Nanobody design against a restriction-modification control element

The target was the putative restriction-modification system control element Bcll, from bacteria.

Target sequence: MNIVDIFSKNLKKYRLEKKLSQEKLAELCSFNRTYISSLERGIRTPSLKSIEIISEKLEIDVYLLFIK

Starting nanobody, numbered sequentially along the chain: EVQLVESGGGLVQPGGSLRLSCAASGFPIFLARMSWVRQAPGKGLEWVATISALLGRTDYVDSVKGRFTISRDNAKKSLYLQMNSLRAEDTAVYYCAKGYARRGTFQYRGQGTLVTVSS

Co-folded model of the target and the binder:
């Protein structure tokens, strides 16, 4: 399992823990919902800026997105 | 385990400067949101400054803008607060903190370092 797969699984995990839909998270981050969906399916890799914004809106330390 | 140890506090005259340090261990400081908060005698915690995890973006409470600078050094695993043009109202115990506040407080903060600004 590569780092993109780890990120994708953790993004979904923490989004669901915050009780956010993909659409609501995308809205908070000012992203298209398609982008969040693509990140969770592991078909796109996030930029460092996107990772930081996501971690801030989820209110988690960014390194948690990269721990199995 | 997360450990945060503040130092550099002391007695200083108004208009003076101090540099606070926070030694961090048990987590990758470069991948964590880090903040300074303070507690004046008899008061609650007040947020002072934050540095973002990846891009190092900084933000400050209005009362310290232009006088205080937050920074970090990943090689030394340290967070800093440079405090210039100190005023009596800056007197407080200063804490470094990791992560996000919940219910007005941080789960991960050190024991603090006292800054006293007095003639």
């Amino acid at each position: 399992m590569n780092i993109v797969d780890i990120f994708s699984k953790n993004l979904k995990k923490y989004r669901l823990e915050k009780k956010l839909s993909q659409e609501k998270l995308a809205e908070l981050c000012s992203f298209n919902r398609t982008y969040i969906s693509s990140l969770e399916r592991g078909i796109r890799t996030p930029s460092l800026k996107s990772i930081e914004i996501i971690s801030e809106k989820l209110e988690i330390d960014v390194y948690l997105l990269f721990i199995k | 385990e997360v450990q945060l140890v503040e130092s550099g506090g002391g007695l200083v005259q108004p208009g003076g400067s101090l540099r606070l340090s926070c030694a961090a261990s048990g987590f990758p400081i470069f991948l964590a949101r880090m903040s300074w908060v303070r507690q004046a005698p008899g008061k609650g915690l007040e947020w002072v400054a934050t540095i973002s995890a990846l891009l190092g973006r900084t933000d400050y409470v209005d009362s310290v803008k232009g006088r205080f600078t937050i920074s970090r050094d990943n090689a030394k695993k340290s967070l800093y607060l440079q405090m210039n043009s100190l005023r009596a109202e800056d007197t407080a115990v200063y804490y470094c903190a990791k992560g996000y506040a919940r219910r007005g407080t941080f789960q991960y903060r050190g024991q603090g370092t006292l800054v006293t600004v007095s003639s």

All structures and outcomes here were computed predictions, and none was confirmed by experiment.

The first mutant, Ala53Ile in the binder's CDR2, ranked far worse than the starting design. The alanine had rested its methyl group against target Val62, and with isoleucine the model could no longer place the binder with confidence. A larger, branched side chain probably did not fit that space.

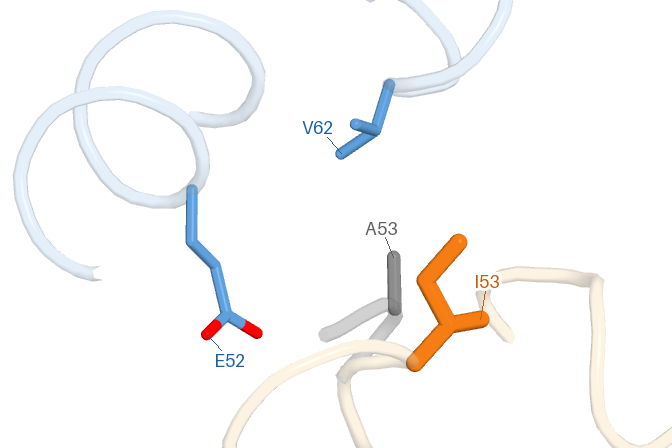
Ala53Ile is shown with target Glu52 and Val62, with the old side chain in gray, the new one in orange and target residues in blue. In every panel, a dashed line is a polar contact in that particular model; the text follows the consensus of the predictions, so the two can differ.

Leu55Trp, also in CDR2, was expected to reduce affinity relative to the start. The leucine had lain against target Lys49 and Glu52, with its backbone hydrogen-bonded to Glu52. The mutant had no reliable binding pose, perhaps because the broad indole ring was hard to accommodate beside this helix.

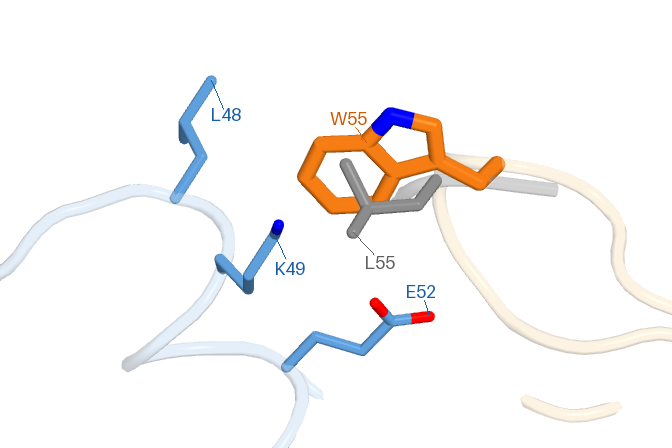
Leu55Trp is shown with target Leu48, Lys49 and Glu52.

In CDR1, Arg33Met ranked worse than the starting design. The arginine's backbone had formed a hydrogen bond to target Asp61, whereas methionine leaned on target Glu56 without that bond. Losing the bond, along with a positive charge near two acidic residues, may have outweighed a new hydrogen bond from binder Tyr100 to the backbone of target Ile60.

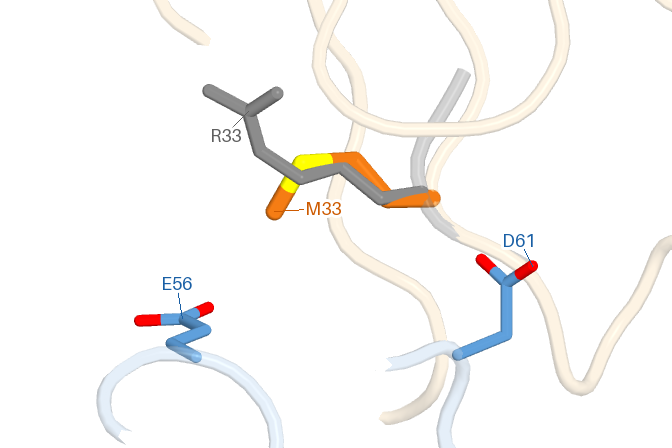
Arg33Met appears beside target Glu56 and Asp61.

The predicted effect of Leu31Gly, in the same loop, was positive. Leucine had packed against target Val62 and Tyr63, while glycine formed backbone-to-backbone hydrogen bonds with those residues. Binder Ala32 also gained contact with Tyr63, although binder Leu54 lost touch with target Leu48. Removing the side chain apparently let CDR1 come close enough for the main chains to pair. This mutant became the current lead.

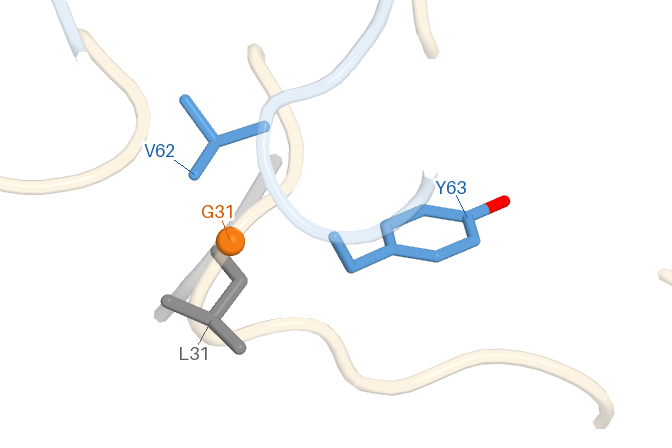
Leu31Gly is shown with target Val62 and Tyr63.

Pro28Ile, made in CDR1 of the current lead, left the ranking about the same and was not kept. Proline had sat against target Tyr63, but isoleucine found no lasting partner. Tyr63 also lost its packing with binder Phe27 and Ala32 and its backbone bond with binder Gly31. A new hydrogen bond from binder Tyr100 to the backbone of target Ser55 may have compensated, though the contacts did not fully explain why these losses cost so little.

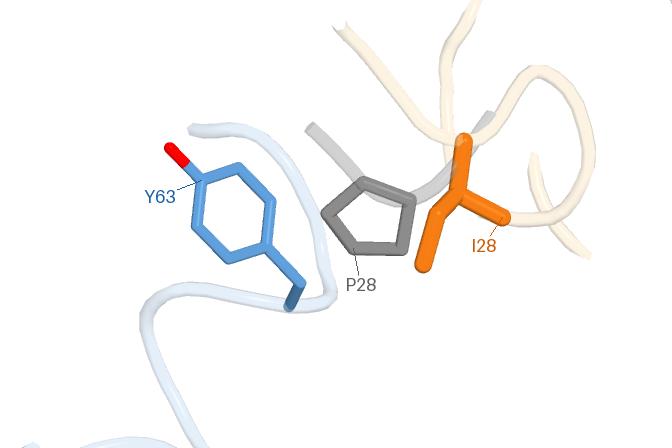
Pro28Ile appears next to target Tyr63.

In CDR3, Ala101Pro had an essentially neutral predicted effect. Neither alanine nor proline made consistent contact with the target, and the loop seemed to tolerate a stiffer backbone here. The current lead kept its alanine.

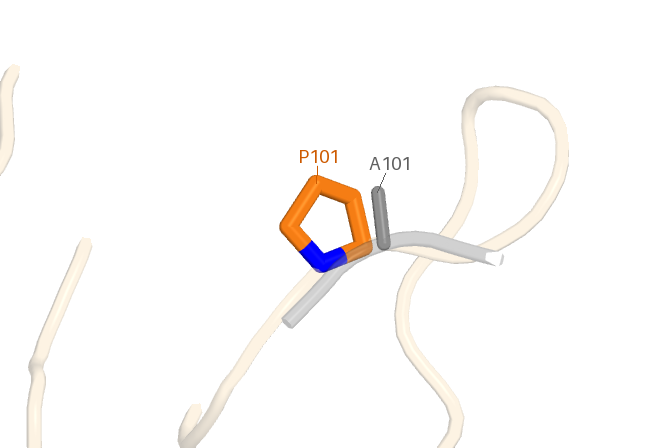
Ala101Pro is shown with no target residue close enough to be drawn.

One position earlier, Tyr100Pro made the nanobody less likely to bind, by the model. The tyrosine had spread across target Glu56, Glu59 and Ile60, where a helix gives way to a loop. Proline only grazed Glu59, which suggested that its compact ring could not cover the surface that an aromatic side chain had reached.

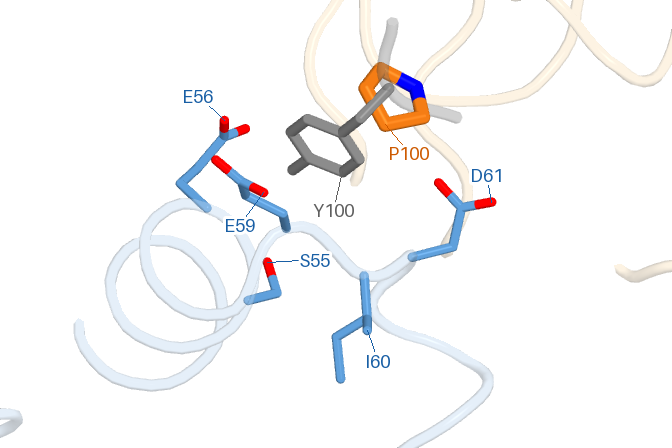
Tyr100Pro is shown with target Ser55, Glu56, Glu59, Ile60 and Asp61.

The CDR2 change Leu55Asn ranked far below the current lead. Leucine had both packed against target Glu52 and bonded to it through the backbone, while the asparagine mutant could not be docked with any certainty. Asparagine is near leucine in size but polar. Taken with the tryptophan result, this pointed to a need for a nonpolar side chain of moderate size.

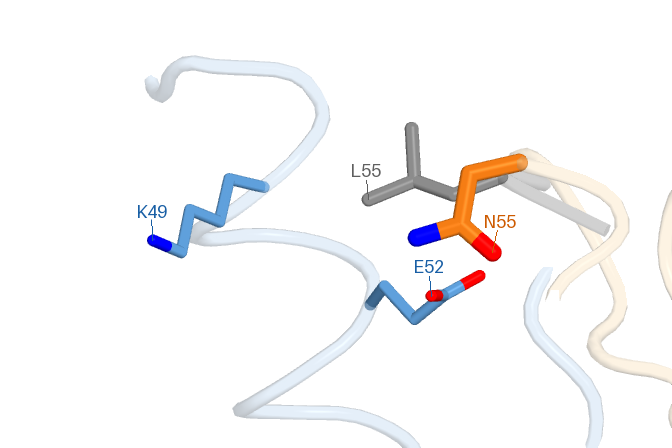
Leu55Asn is laid onto the earlier design's pose, beside target Lys49 and Glu52.

Next door, Leu54Phe was expected to reduce affinity. Leucine had contacted target Ile51, Glu52 and Val62. Phenylalanine kept Ile51, Val62 and the backbone hydrogen bond to Glu52, but traded its packing on Glu52 for target Leu48. That exchange alone did not clearly account for the result, though a flat, rigid ring may have fitted this hydrophobic patch less well than leucine.

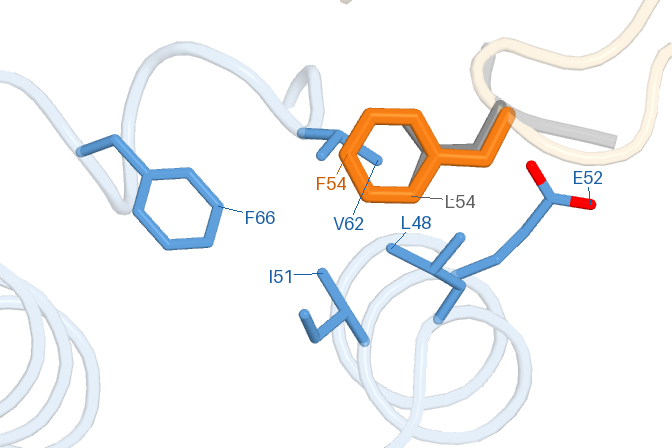
Leu54Phe appears among target Leu48, Ile51, Glu52, Val62 and Phe66.

Tyr100Trp in CDR3 ranked better than the current lead. Tryptophan retained the tyrosine's contacts with target Glu56, Glu59 and Ile60 and extended them to target Ser55 and Asp61. Meanwhile, Glu56 switched its salt bridge from binder Arg57 to binder Arg33. The larger ring system probably helped by covering more of the junction between helix and loop, where even acidic residues offer carbon atoms to pack against. Trp100 joined Gly31 in the current lead.

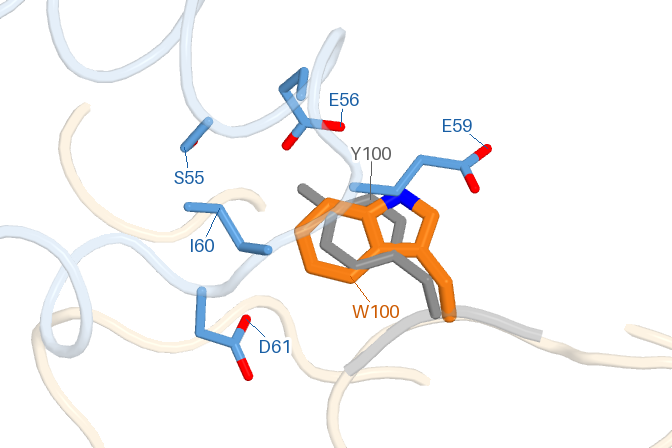
Tyr100Trp is shown with target Ser55, Glu56, Glu59, Ile60 and Asp61.

Ser52Arg in the binder's CDR2 was expected to enhance affinity. The serine had made a hydrogen bond to target Glu52, whereas arginine lay along target Glu52 and Glu56 and formed a salt bridge with the latter. Binder Leu54 and Leu55 gave up their backbone bonds to Glu52, and Leu55 shifted its packing from that residue to target Leu48. A long, positive side chain seemed to suit this acidic helix well enough to offset the lost bonds. The current lead now carried Gly31, Arg52 and Trp100.

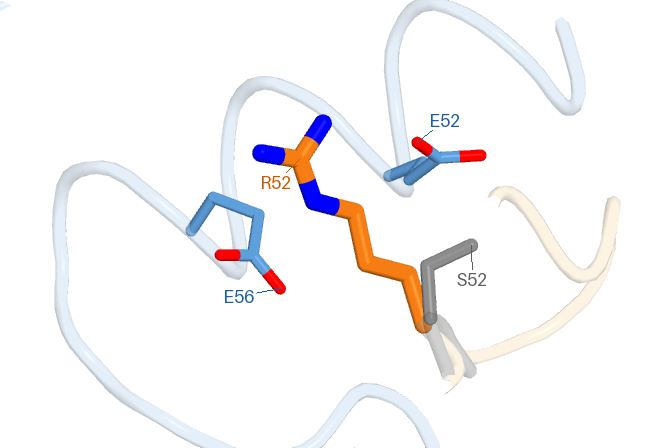
The binder's Ser52Arg appears beside target Glu52 and Glu56.

Back in CDR1, the predicted effect of Ala32Thr was strongly negative. Alanine had touched both Asp61 and Tyr63 on the target, but threonine kept only Asp61, and binder Lys98 also stopped packing against Tyr63. Even this modest gain in bulk may have disturbed the close fit around the target's tyrosine.

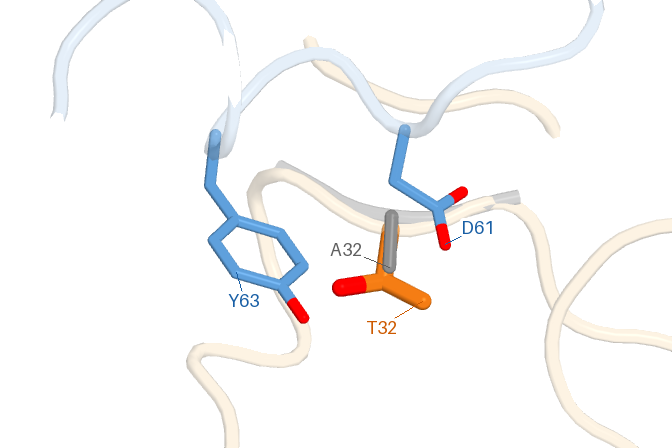
Ala32Thr is shown with target Asp61 and Tyr63.

With Ala32Lys at the same position, the nanobody was far less likely to bind, by the model. The alanine's contacts with target Asp61 and Tyr63 gave way to a complex with no dependable arrangement. Lysine could in principle pair with the aspartate, but both substitutions here suggested that limited room mattered more than charge.

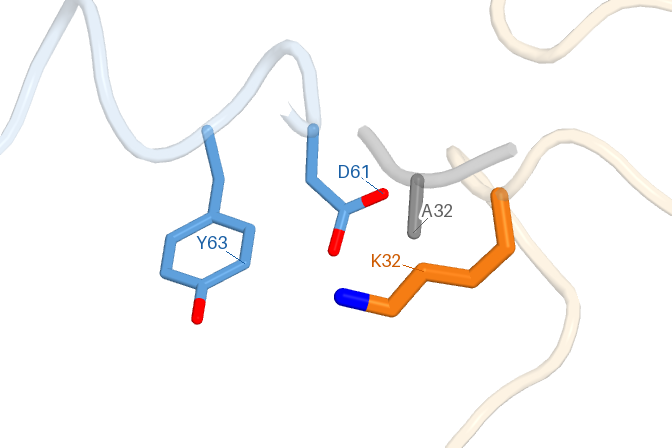
Ala32Lys appears beside target Asp61 and Tyr63.

Trp100Gln in CDR3 ranked far worse than the current lead. Glutamine held on to target Glu59 and Ile60 but lost the tryptophan's reach to target Ser55, Glu56 and Asp61. Binder Arg52 no longer packed against Glu56, and binder Arg102 lost its salt bridge to Glu59. The narrow polar side chain apparently could neither replace the ring's surface nor support the neighboring contacts.

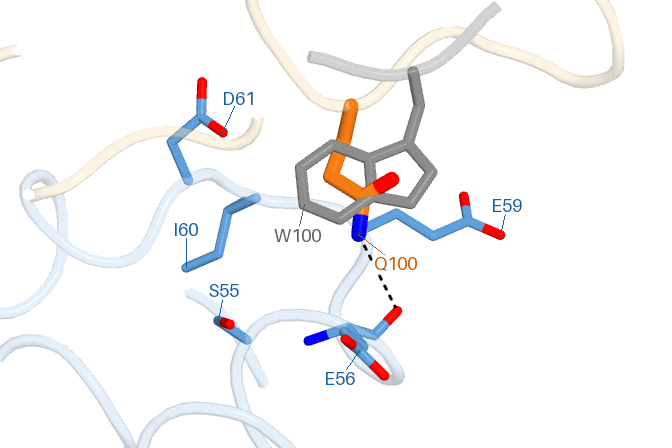
Trp100Gln is shown with target Ser55, Glu56, Glu59, Ile60 and Asp61.

The CDR1 change Gly31Arg was expected to reduce affinity sharply. Glycine had paired its backbone with those of target Val62 and Tyr63, and with arginine the model found no convincing pose. As the earlier comparison with leucine had suggested, a large side chain here probably obstructed the close approach of the main chains.

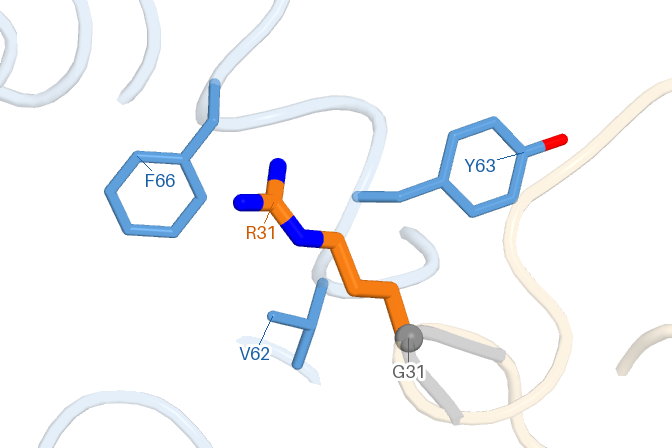
Gly31Arg is laid onto the earlier design's pose, beside target Val62, Tyr63 and Phe66.

At the base of CDR3, Lys98Tyr had a large negative predicted effect. Lysine had formed a salt bridge with target Asp61 while both packing against and hydrogen-bonding to target Tyr63. Tyrosine managed only a hydrogen bond to Asp61. Binder Phe27 also lost contact with Tyr63, and binder Gly31 lost its backbone bonds to the target. Binder Leu54 and Leu55 regained contacts with target Glu52, evidently without making up the difference. The lysine seemed to supply a useful charge and also to help keep CDR1 seated.

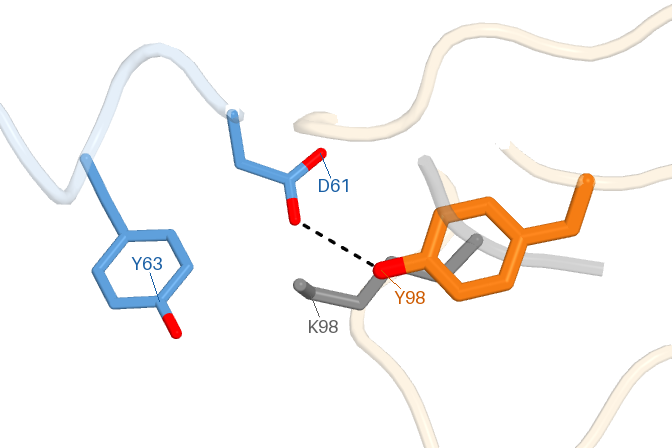
Lys98Tyr is shown with target Asp61 and Tyr63.

Arg57Lys in CDR2 ranked about level with the current lead and was not carried forward. The arginine had formed a salt bridge with target Glu52, which lysine hardly reached. Binder Arg52 picked up a salt bridge to that same glutamate, which may explain why the change made so little difference.

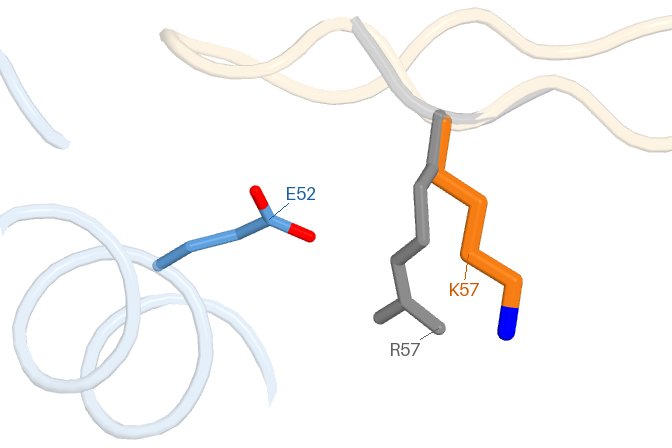
Arg57Lys appears next to target Glu52.

In CDR3, Trp100Pro made binding far less likely, by the model. Of the target residues that tryptophan had covered, proline touched only Glu59 and Ile60. The effect extended to CDR2, where Arg52 lost its packing on target Glu56 and Arg57 lost its salt bridge to target Glu52. As when it replaced tyrosine, proline probably offered too little surface.

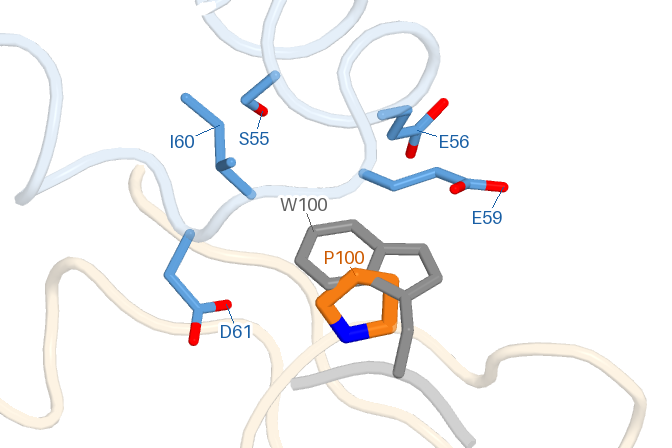
Trp100Pro is shown with target Ser55, Glu56, Glu59, Ile60 and Asp61.

Trp100Lys ranked far below the current lead. The tryptophan's broad footprint shrank to contact with target Glu59 alone, and binder Arg52 lost both its packing and its salt bridge with target Glu56. Although the surrounding target surface was acidic, this position appeared to need a wide aromatic face more than a positive charge.

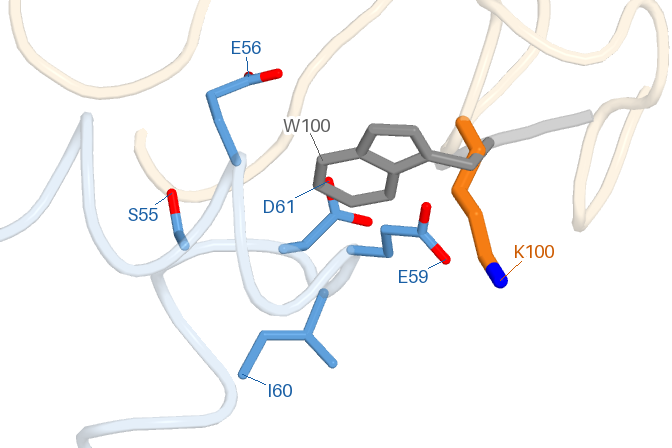
Trp100Lys appears among target Ser55, Glu56, Glu59, Ile60 and Asp61.

The best design overall combined Leu31Gly, Ser52Arg and Tyr100Trp. It ranked far better than the starting nanobody, and its interface was predicted with moderate confidence.

Final sequence: EVQLVESGGGLVQPGGSLRLSCAASGFPIFGARMSWVRQAPGKGLEWVATIRALLGRTDYVDSVKGRFTISRDNAKKSLYLQMNSLRAEDTAVYYCAKGWARRGTFQYRGQGTLVTVSS

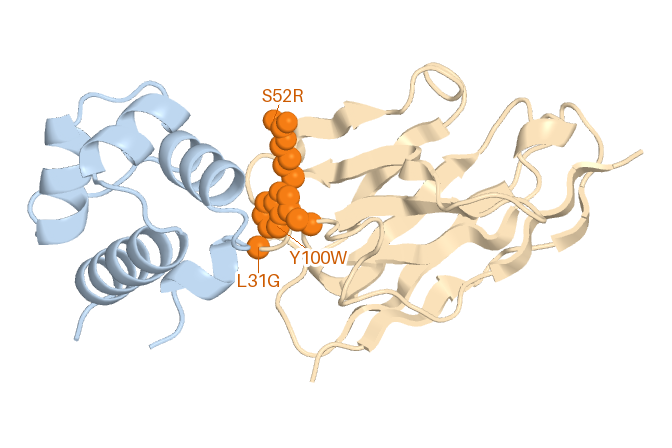
The whole final complex is shown with the target in pale blue, the binder in pale orange and the side chains that differ from the start as orange spheres.

Against this target, the predictions favored a binder that could lie close to target Asp61, Val62 and Tyr63. That meant glycine at binder position 31 for backbone pairing, small alanines at 32 and 53, and lysine at 98 to engage both Asp61 and Tyr63. At binder position 100 they favored a large aromatic side chain spanning the end of the helix and the following loop, with tryptophan ahead of tyrosine.

The target's Glu52 and Glu56 were best met by positive side chains, supplied by binder arginines at 33, 52 and 57, with lysine about as good at 57. Leucines at binder positions 54 and 55 suited the largely nonpolar surface around target Leu48, Ile51 and Val62. Binder positions 28 and 101 each tolerated the one substitution tried.

The predictions argued against added bulk at binder positions 31, 32 and 53, aromatic replacements at 54, 55 and 98, a polar residue at 55, loss of the arginine at 33, and smaller, nonaromatic residues at 100. Positive charge was favored where it could reach an acidic partner, but not where it came at the cost of a close fit or of broad aromatic packing.